Biochemist: This site on a RICIN domain-containing protein from Streptosporangiaceae mixes greasy helical surfaces with loops bearing aromatic, amide and charged side chains. How does a binder cover the nonpolar parts without leaving polar groups stripped of water and unpaired?

The target sequence is: MGRTYRTRGGRGLARMAVAAMLLLGSWAMSSLGATANAAADGTQPLAAAANVYRIVNTASHSSLRAYNEGNAVFVSSTRENPGPFELWEITPVQGGFTIKNVGLSLTRGAAVYASVSRSEEGEPVITNRQPTTWSVESAGGGTFVVKAPNEDLLWNVEPPVVPRGDVALRGANGSDTQRWQFVPVNE

The starting minibinder, 89 residues long, is: MTKIEQLQELQKILLMIMAELAKDKIDNKKLKKIIDKAEKYVEKTGVSDEILKLLKKLKKQVGFDDEILMETFDEIMSNLKKAFKEAAQ

In silico complex, binder last:
Amino acid sequence: MGRTYRTRGGRGLARMAVAAMLLLGSWAMSSLGATANAAADGTQPLAAAANVYRIVNTASHSSLRAYNEGNAVFVSSTRENPGPFELWEITPVQGGFTIKNVGLSLTRGAAVYASVSRSEEGEPVITNRQPTTWSVESAGGGTFVVKAPNEDLLWNVEPPVVPRGDVALRGANGSDTQRWQFVPVNE
Amino acid sequence: MTKIEQLQELQKILLMIMAELAKDKIDNKKLKKIIDKAEKYVEKTGVSDEILKLLKKLKKQVGFDDEILMETFDEIMSNLKKAFKEAAQ
Repeated sequence: MGRTYRTRGGRGLARMAVAAMLLLGSWAMSSLGATANAAADGTQPLAAAANVYRIVNTASHSSLRAYNEGNAVFVSSTRENPGPFELWEITPVQGGFTIKNVGLSLTRGAAVYASVSRSEEGEPVITNRQPTTWSVESAGGGTFVVKAPNEDLLWNVEPPVVPRGDVALRGANGSDTQRWQFVPVNE
Repeated sequence: MTKIEQLQELQKILLMIMAELAKDKIDNKKLKKIIDKAEKYVEKTGVSDEILKLLKKLKKQVGFDDEILMETFDEIMSNLKKAFKEAAQ
């Protein structure tokens, strides 16, 4: 009747499923409001520690989403309550920030980042396991630009901007299609 | 069961949907079965009319492009968060 040793072996698949349930459960049950820090104007830098944000485009007030690894990230209507695929963990690293999609990372069981294969004009911003280090710079009025490494190329919402706009790299043009608000999701 | 507890049970079923969506190749028959289980639970408990509507939509989308499924599932999770917030008041 001793079956302890035969059942003692961890089942990798079962452990991964349990871990996924706990992580998604925490997200779904996360409670109250955004951090009440004074981000009243556009000169305030992004937080020094990793945090989870909605990334909202100024032109359309649409939120950045990604549903499939390898496809362009895109903006679409901002939900009252965000789903996991419109949430992004932004982590300071040497030289800038990494920007990780929460929903895809949970779904894949591994970090999935906003990334480019090369820093050239017109390149789509995609999701990929290999991160890109982005510069996030104040553009005034509580807005920011997101800048490719070593180039003056910014995230830009491509036409049509609504109802859905893919994001690609473009030279700075002063347009609201290149301006973003980072809205913390701490409730 | 409290509403929070009902939502936690629903969440467990939704995670089974997520696990199937995470596969390189989705087993459409299995996915439909799990969606049916979630649908029956929401019908039984009445926890959210919005989630019930979206589960019916998701079921119709099985066999379509993965991006369409992911969009609807993301919306289901958005409404789950809303339901937890309302129940916690």

Structural biologist: It approaches the site with its helices 1 and 4. Every structure and every effect on binding I describe comes from computation, not from measurement.

Biochemist: Take F to W at position 84, in the binder's helix 4. How does that candidate fare?

Structural biologist: It comes out behind the starting design in the prediction. F84 rests against the target's A28 and M29, whereas tryptophan finds no lasting contact, perhaps because its larger ring fits poorly. The binder shifts, and although its D74 gains a hydrogen bond to target Y67, the start remains the current lead.

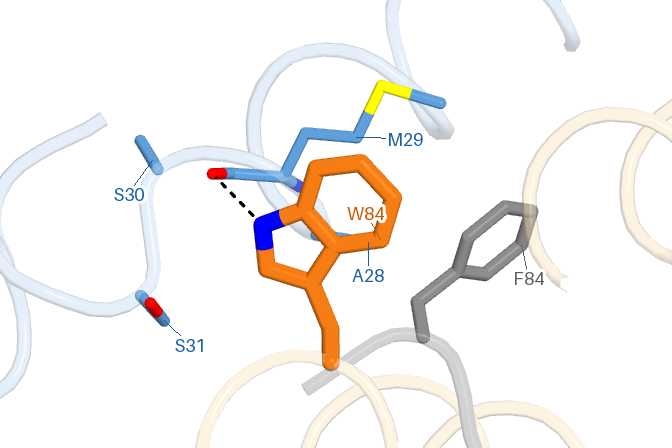
F to W at binder position 84, with the old side chain in gray, the new one in orange, and target A28, M29, S30 and S31 in blue. In every panel, a dashed line is a polar contact in that particular model; the description keeps to bonds found in a majority of the models.

Biochemist: What about D to K at position 74, on the same helix?

Structural biologist: That is expected to be a far weaker binder. D74 lies against the target's Y67, R79, G83 and F85, forming a salt bridge with R79 and a hydrogen bond to the F85 backbone. With lysine, the binder cannot be placed reliably. A positive charge might suit nearby target E86, but it probably repels R79 and cannot accept that hydrogen bond.

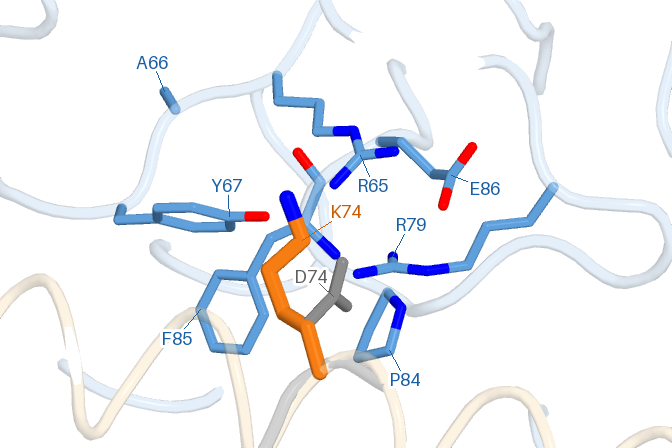
D to K at position 74, laid onto the earlier design's pose, with target Y67, R79, F85 and E86.

Biochemist: And E to D at position 67, also in helix 4?

Structural biologist: The prediction puts it about level with the current lead. The shorter acid keeps the salt bridge to target R164 and adds a hydrogen bond to target N68, while binder E71 also pairs with R164. Either acid seems to serve, and E67 stays.

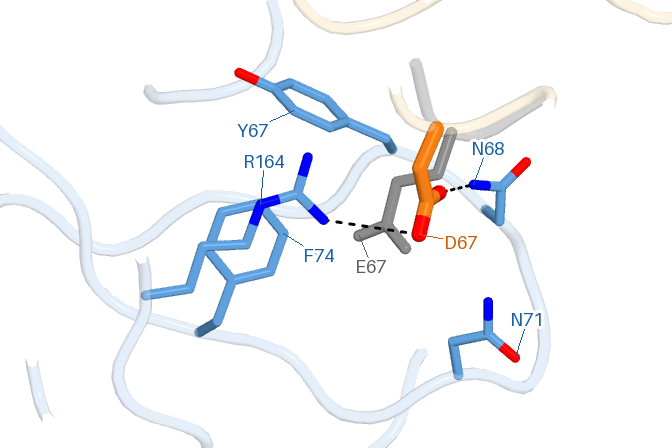
E to D at position 67, with target Y67, N68, N71 and R164.

Biochemist: In helix 1, what does A to N at position 22 do?

Structural biologist: A weaker binder is expected. A22 sits against target T107 and makes a backbone hydrogen bond to target R108. The asparagine candidate has no dependable pose, so I can only infer that a larger side chain crowds this spot.

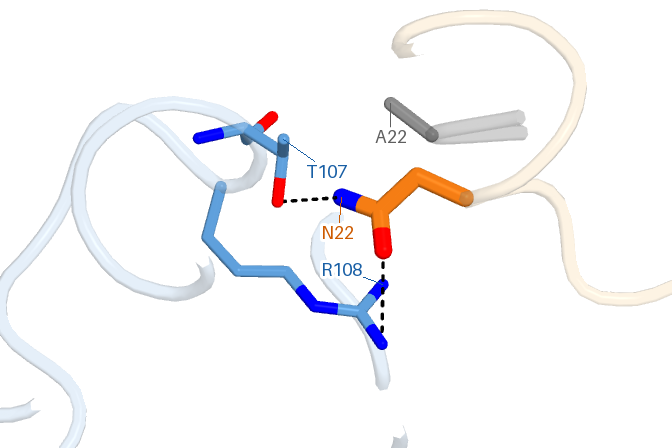
A to N at position 22, beside target T107 and R108.

Biochemist: How about Q to E at position 8, earlier in that helix?

Structural biologist: The prediction is essentially unchanged. Neither side chain holds a contact with the target. Elsewhere, binder A22 meets target M16 and binder D74 hydrogen-bonds to target Y67, without evident benefit, so the substitution is not kept.

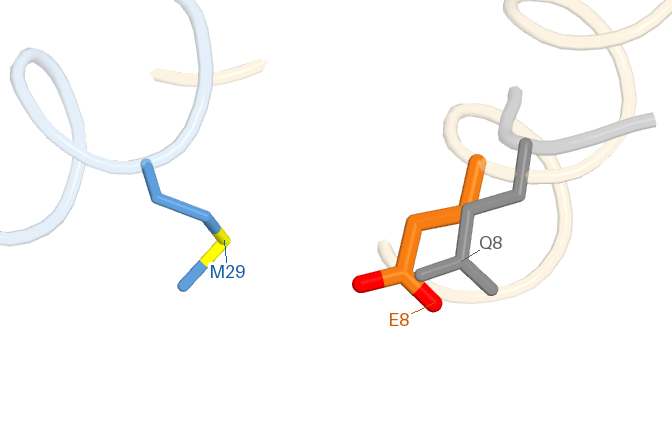
Q to E at position 8, with target M29.

Biochemist: What happens with D to F at position 74?

Structural biologist: It falls far behind in the prediction, with no trustworthy placement on the target. Phenylalanine offers a broad surface but cannot reproduce aspartate's salt bridge to target R79 or its hydrogen bond to the target backbone. Together with the lysine result, this suggests that the position needs a compact, negatively charged acceptor.

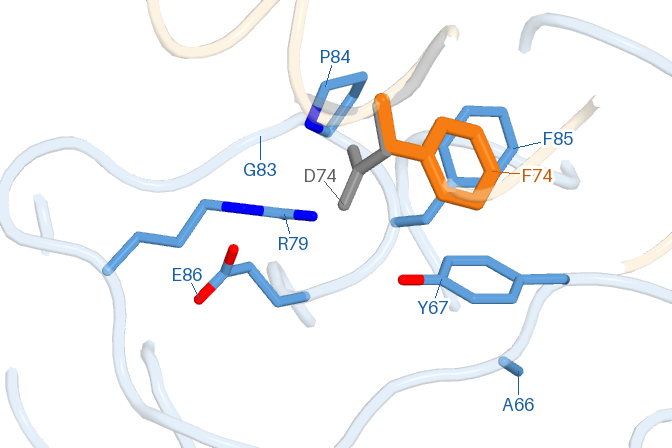
D to F at position 74, laid onto the earlier design's pose, with target Y67, R79, G83 and F85.

Biochemist: And M to W at position 70, one helical turn away?

Structural biologist: This candidate is expected to bind much more weakly. M70 nestles against the target's Y67 and F85, and with tryptophan no clear binding arrangement emerges. Flexible methionine can presumably adapt to those rings in a way that a rigid, bulky indole cannot.

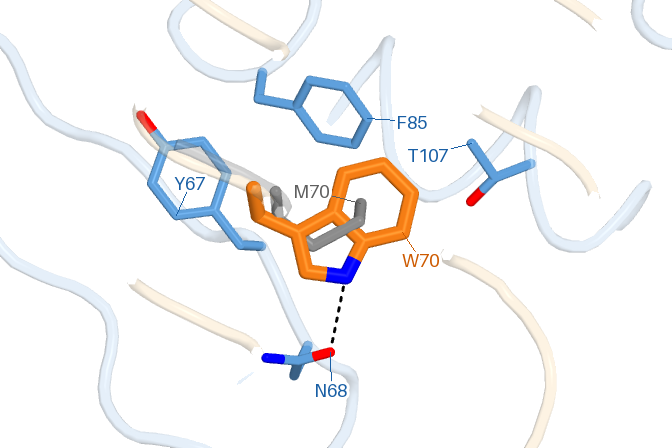
M to W at position 70, with target Y67, N68, F85 and T107.

Biochemist: Where does S to Q at position 78, in helix 4, land?

Structural biologist: Far behind the current lead in the prediction. S78 hydrogen-bonds to the backbone of target N81, while the glutamine candidate's pose is uncertain. Glutamine can form hydrogen bonds too, but is probably too long where the chains approach so closely.

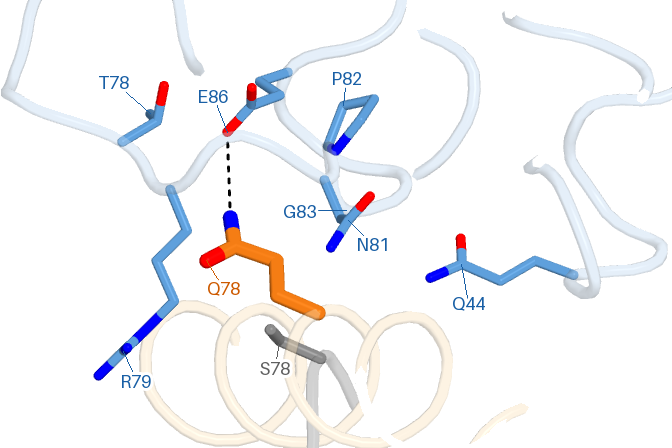
S to Q at position 78, with target R79, N81, P82 and G83.

Biochemist: What about D to F at position 66, toward the beginning of that helix?

Structural biologist: It comes out ahead in the prediction and becomes the current lead. D66 only grazes target N68, whereas the phenyl ring settles against it. The pose shifts: binder E67 gains contact with target N68 and a hydrogen bond to target N71, while binder K81 leaves target W27. The benefit may come from the ring, the repositioning or both.

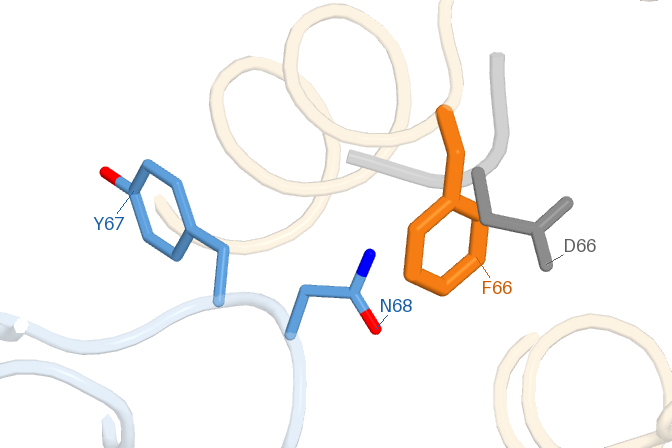
D to F at position 66, beside target Y67 and N68.

Biochemist: With F66 in place, what does K to N at position 25 do?

Structural biologist: Predicted binding stays about the same. This binder loop position has no persistent contact with the target as either residue. The pose moves, but the current lead keeps K25.

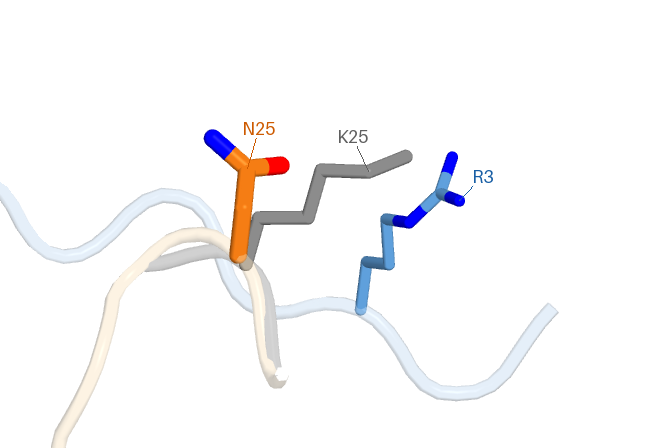
K to N at position 25, with the old binder laid onto the new pose and target R3 shown.

Biochemist: And A to R at position 19, in helix 1?

Structural biologist: That is expected to be a stronger binder, so R19 joins F66 in the current lead. Alanine has no stable contact, and arginine only brushes the target's A17 and M21. The binder also shifts, bringing its L15 against target M21, its M77 against target L24, and its D74 into a hydrogen bond with target Y67. Those indirect changes may matter more than arginine's own light touch.

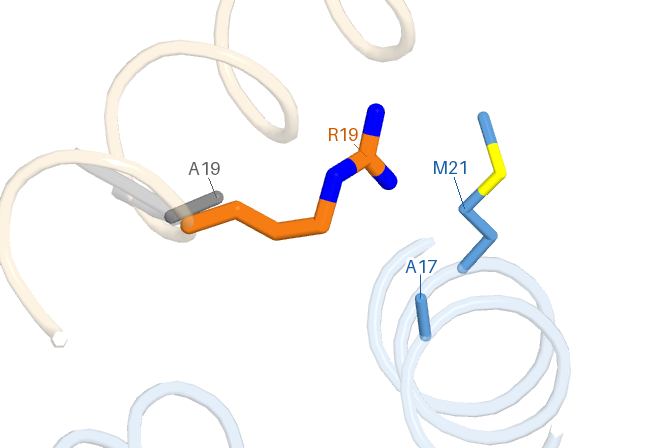
A to R at position 19, with target A17 and M21.

Biochemist: Back in helix 4, how does E to A at position 71 compare?

Structural biologist: The prediction places it behind the current lead. Both residues lean on target Y67, but with alanine, binder D74 loses its packing against target R79 and G83 and its hydrogen bond to the target F85 backbone. Glutamate may therefore help keep this stretch of helix seated.

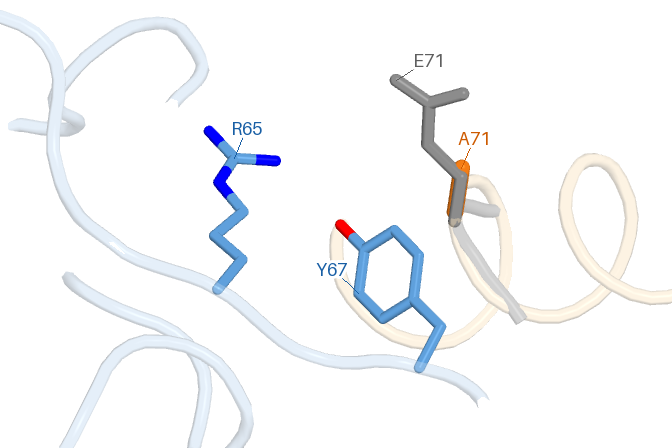
E to A at position 71, with target R65 and Y67.

Biochemist: What of F to W at position 73, close by?

Structural biologist: A far weaker binder is expected. F73 lies against target F85, and the tryptophan candidate yields no convincing pose. Being aromatic is apparently not enough, and the larger ring may simply not fit.

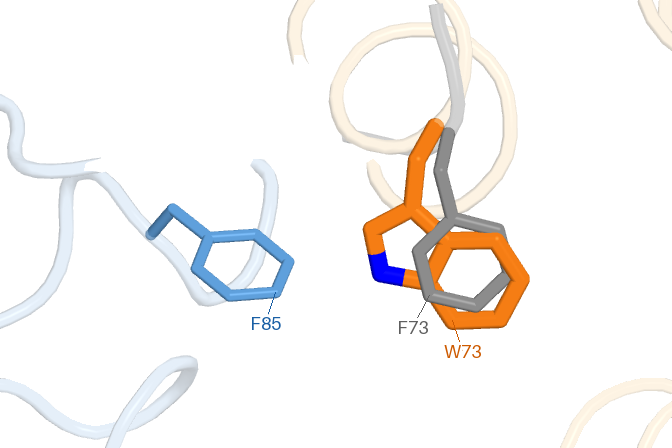
F to W at position 73, laid onto the earlier design's pose, with target F85.

Biochemist: How does E to K at position 67 fare?

Structural biologist: It comes out far behind in the prediction. In the current lead, E67 touches the target's Y67 and N68, hydrogen-bonds to its N71 and forms a salt bridge with its R164. Lysine gives these up and puts a positive charge near R164. Binder E71 gains bonds to target Y67 and R79, while binder K81 loses its hydrogen bond to target S30. Since aspartate is tolerated in the starting design, charge probably matters more here than length.

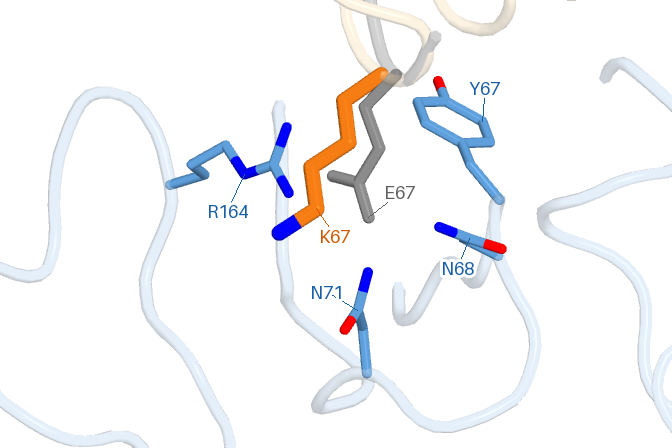
E to K at position 67, with target Y67, N68, N71 and R164.

Biochemist: And Q to N at position 11, in helix 1?

Structural biologist: Binding is expected to be weaker. Q11 rests on target L24, while the shorter asparagine only skims L24 and neighboring G25. Binder D74 also loses its hydrogen bond to target Y67. Both side chains end in an amide, so reach is the likely difference.

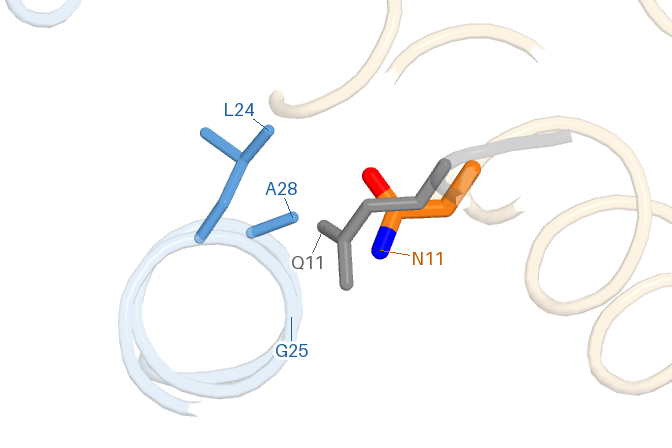
Q to N at position 11, with target L24, G25 and A28.

Biochemist: What does A to G at position 22 do?

Structural biologist: It comes out far ahead in the prediction and becomes the current lead. Just before this substitution, A22 contacts only target T107. Glycine trades that for a backbone hydrogen bond to target R108, and binder D74 no longer sits near the like charge of target E86. Removing the side chain may allow a closer approach, which would also fit the asparagine result. Still, the starting design makes that hydrogen bond with alanine, so the contacts do not fully explain so large a gain.

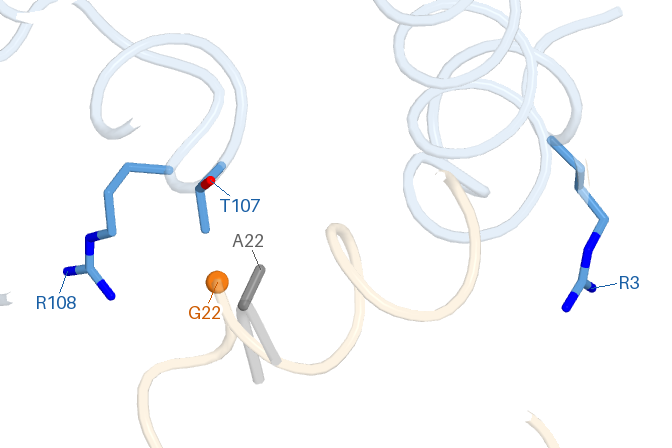
A to G at position 22, with target R3, T107 and R108.

Biochemist: Which candidate ranks highest overall?

Structural biologist: The one combining D to F at position 66, A to R at position 19 and A to G at position 22. It is expected to be a far stronger binder than the start, and its interface is modelled with confidence.

Its sequence is: MTKIEQLQELQKILLMIMRELGKDKIDNKKLKKIIDKAEKYVEKTGVSDEILKLLKKLKKQVGFDFEILMETFDEIMSNLKKAFKEAAQ

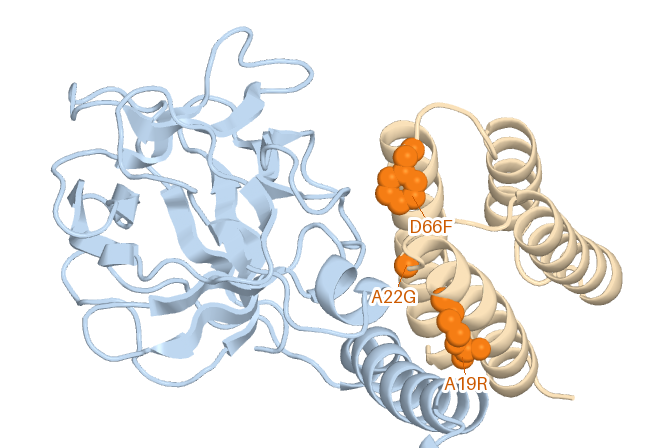
The whole final complex, with the target in pale blue, the binder in pale orange and the side chains that differ from the start as orange spheres.

Biochemist: So what does this target want from a binder?

Structural biologist: Along binder helix 4, the predictions favor acids facing the target's arginines: aspartate at position 74 for R79, and an acid at 67 for R164. Around them, they favor binder M70 and F73 against target F85, E71 against target Y67, a small S78 by the target backbone, F84 on target A28 and M29, and F66 on target N68.

On binder helix 1, they favor the reach of Q11 and R19 toward the target's nonpolar helical surface, and glycine at 22 beside target R108. Binder L15, M18 and M77 add hydrophobic contact in the model, though no candidate tests them.

The predictions argue against lysine at binder positions 67 and 74, phenylalanine at 74, tryptophan at 70, 73 or 84, larger amides at 22 or 78, and trimming the side chains at 11 or 71.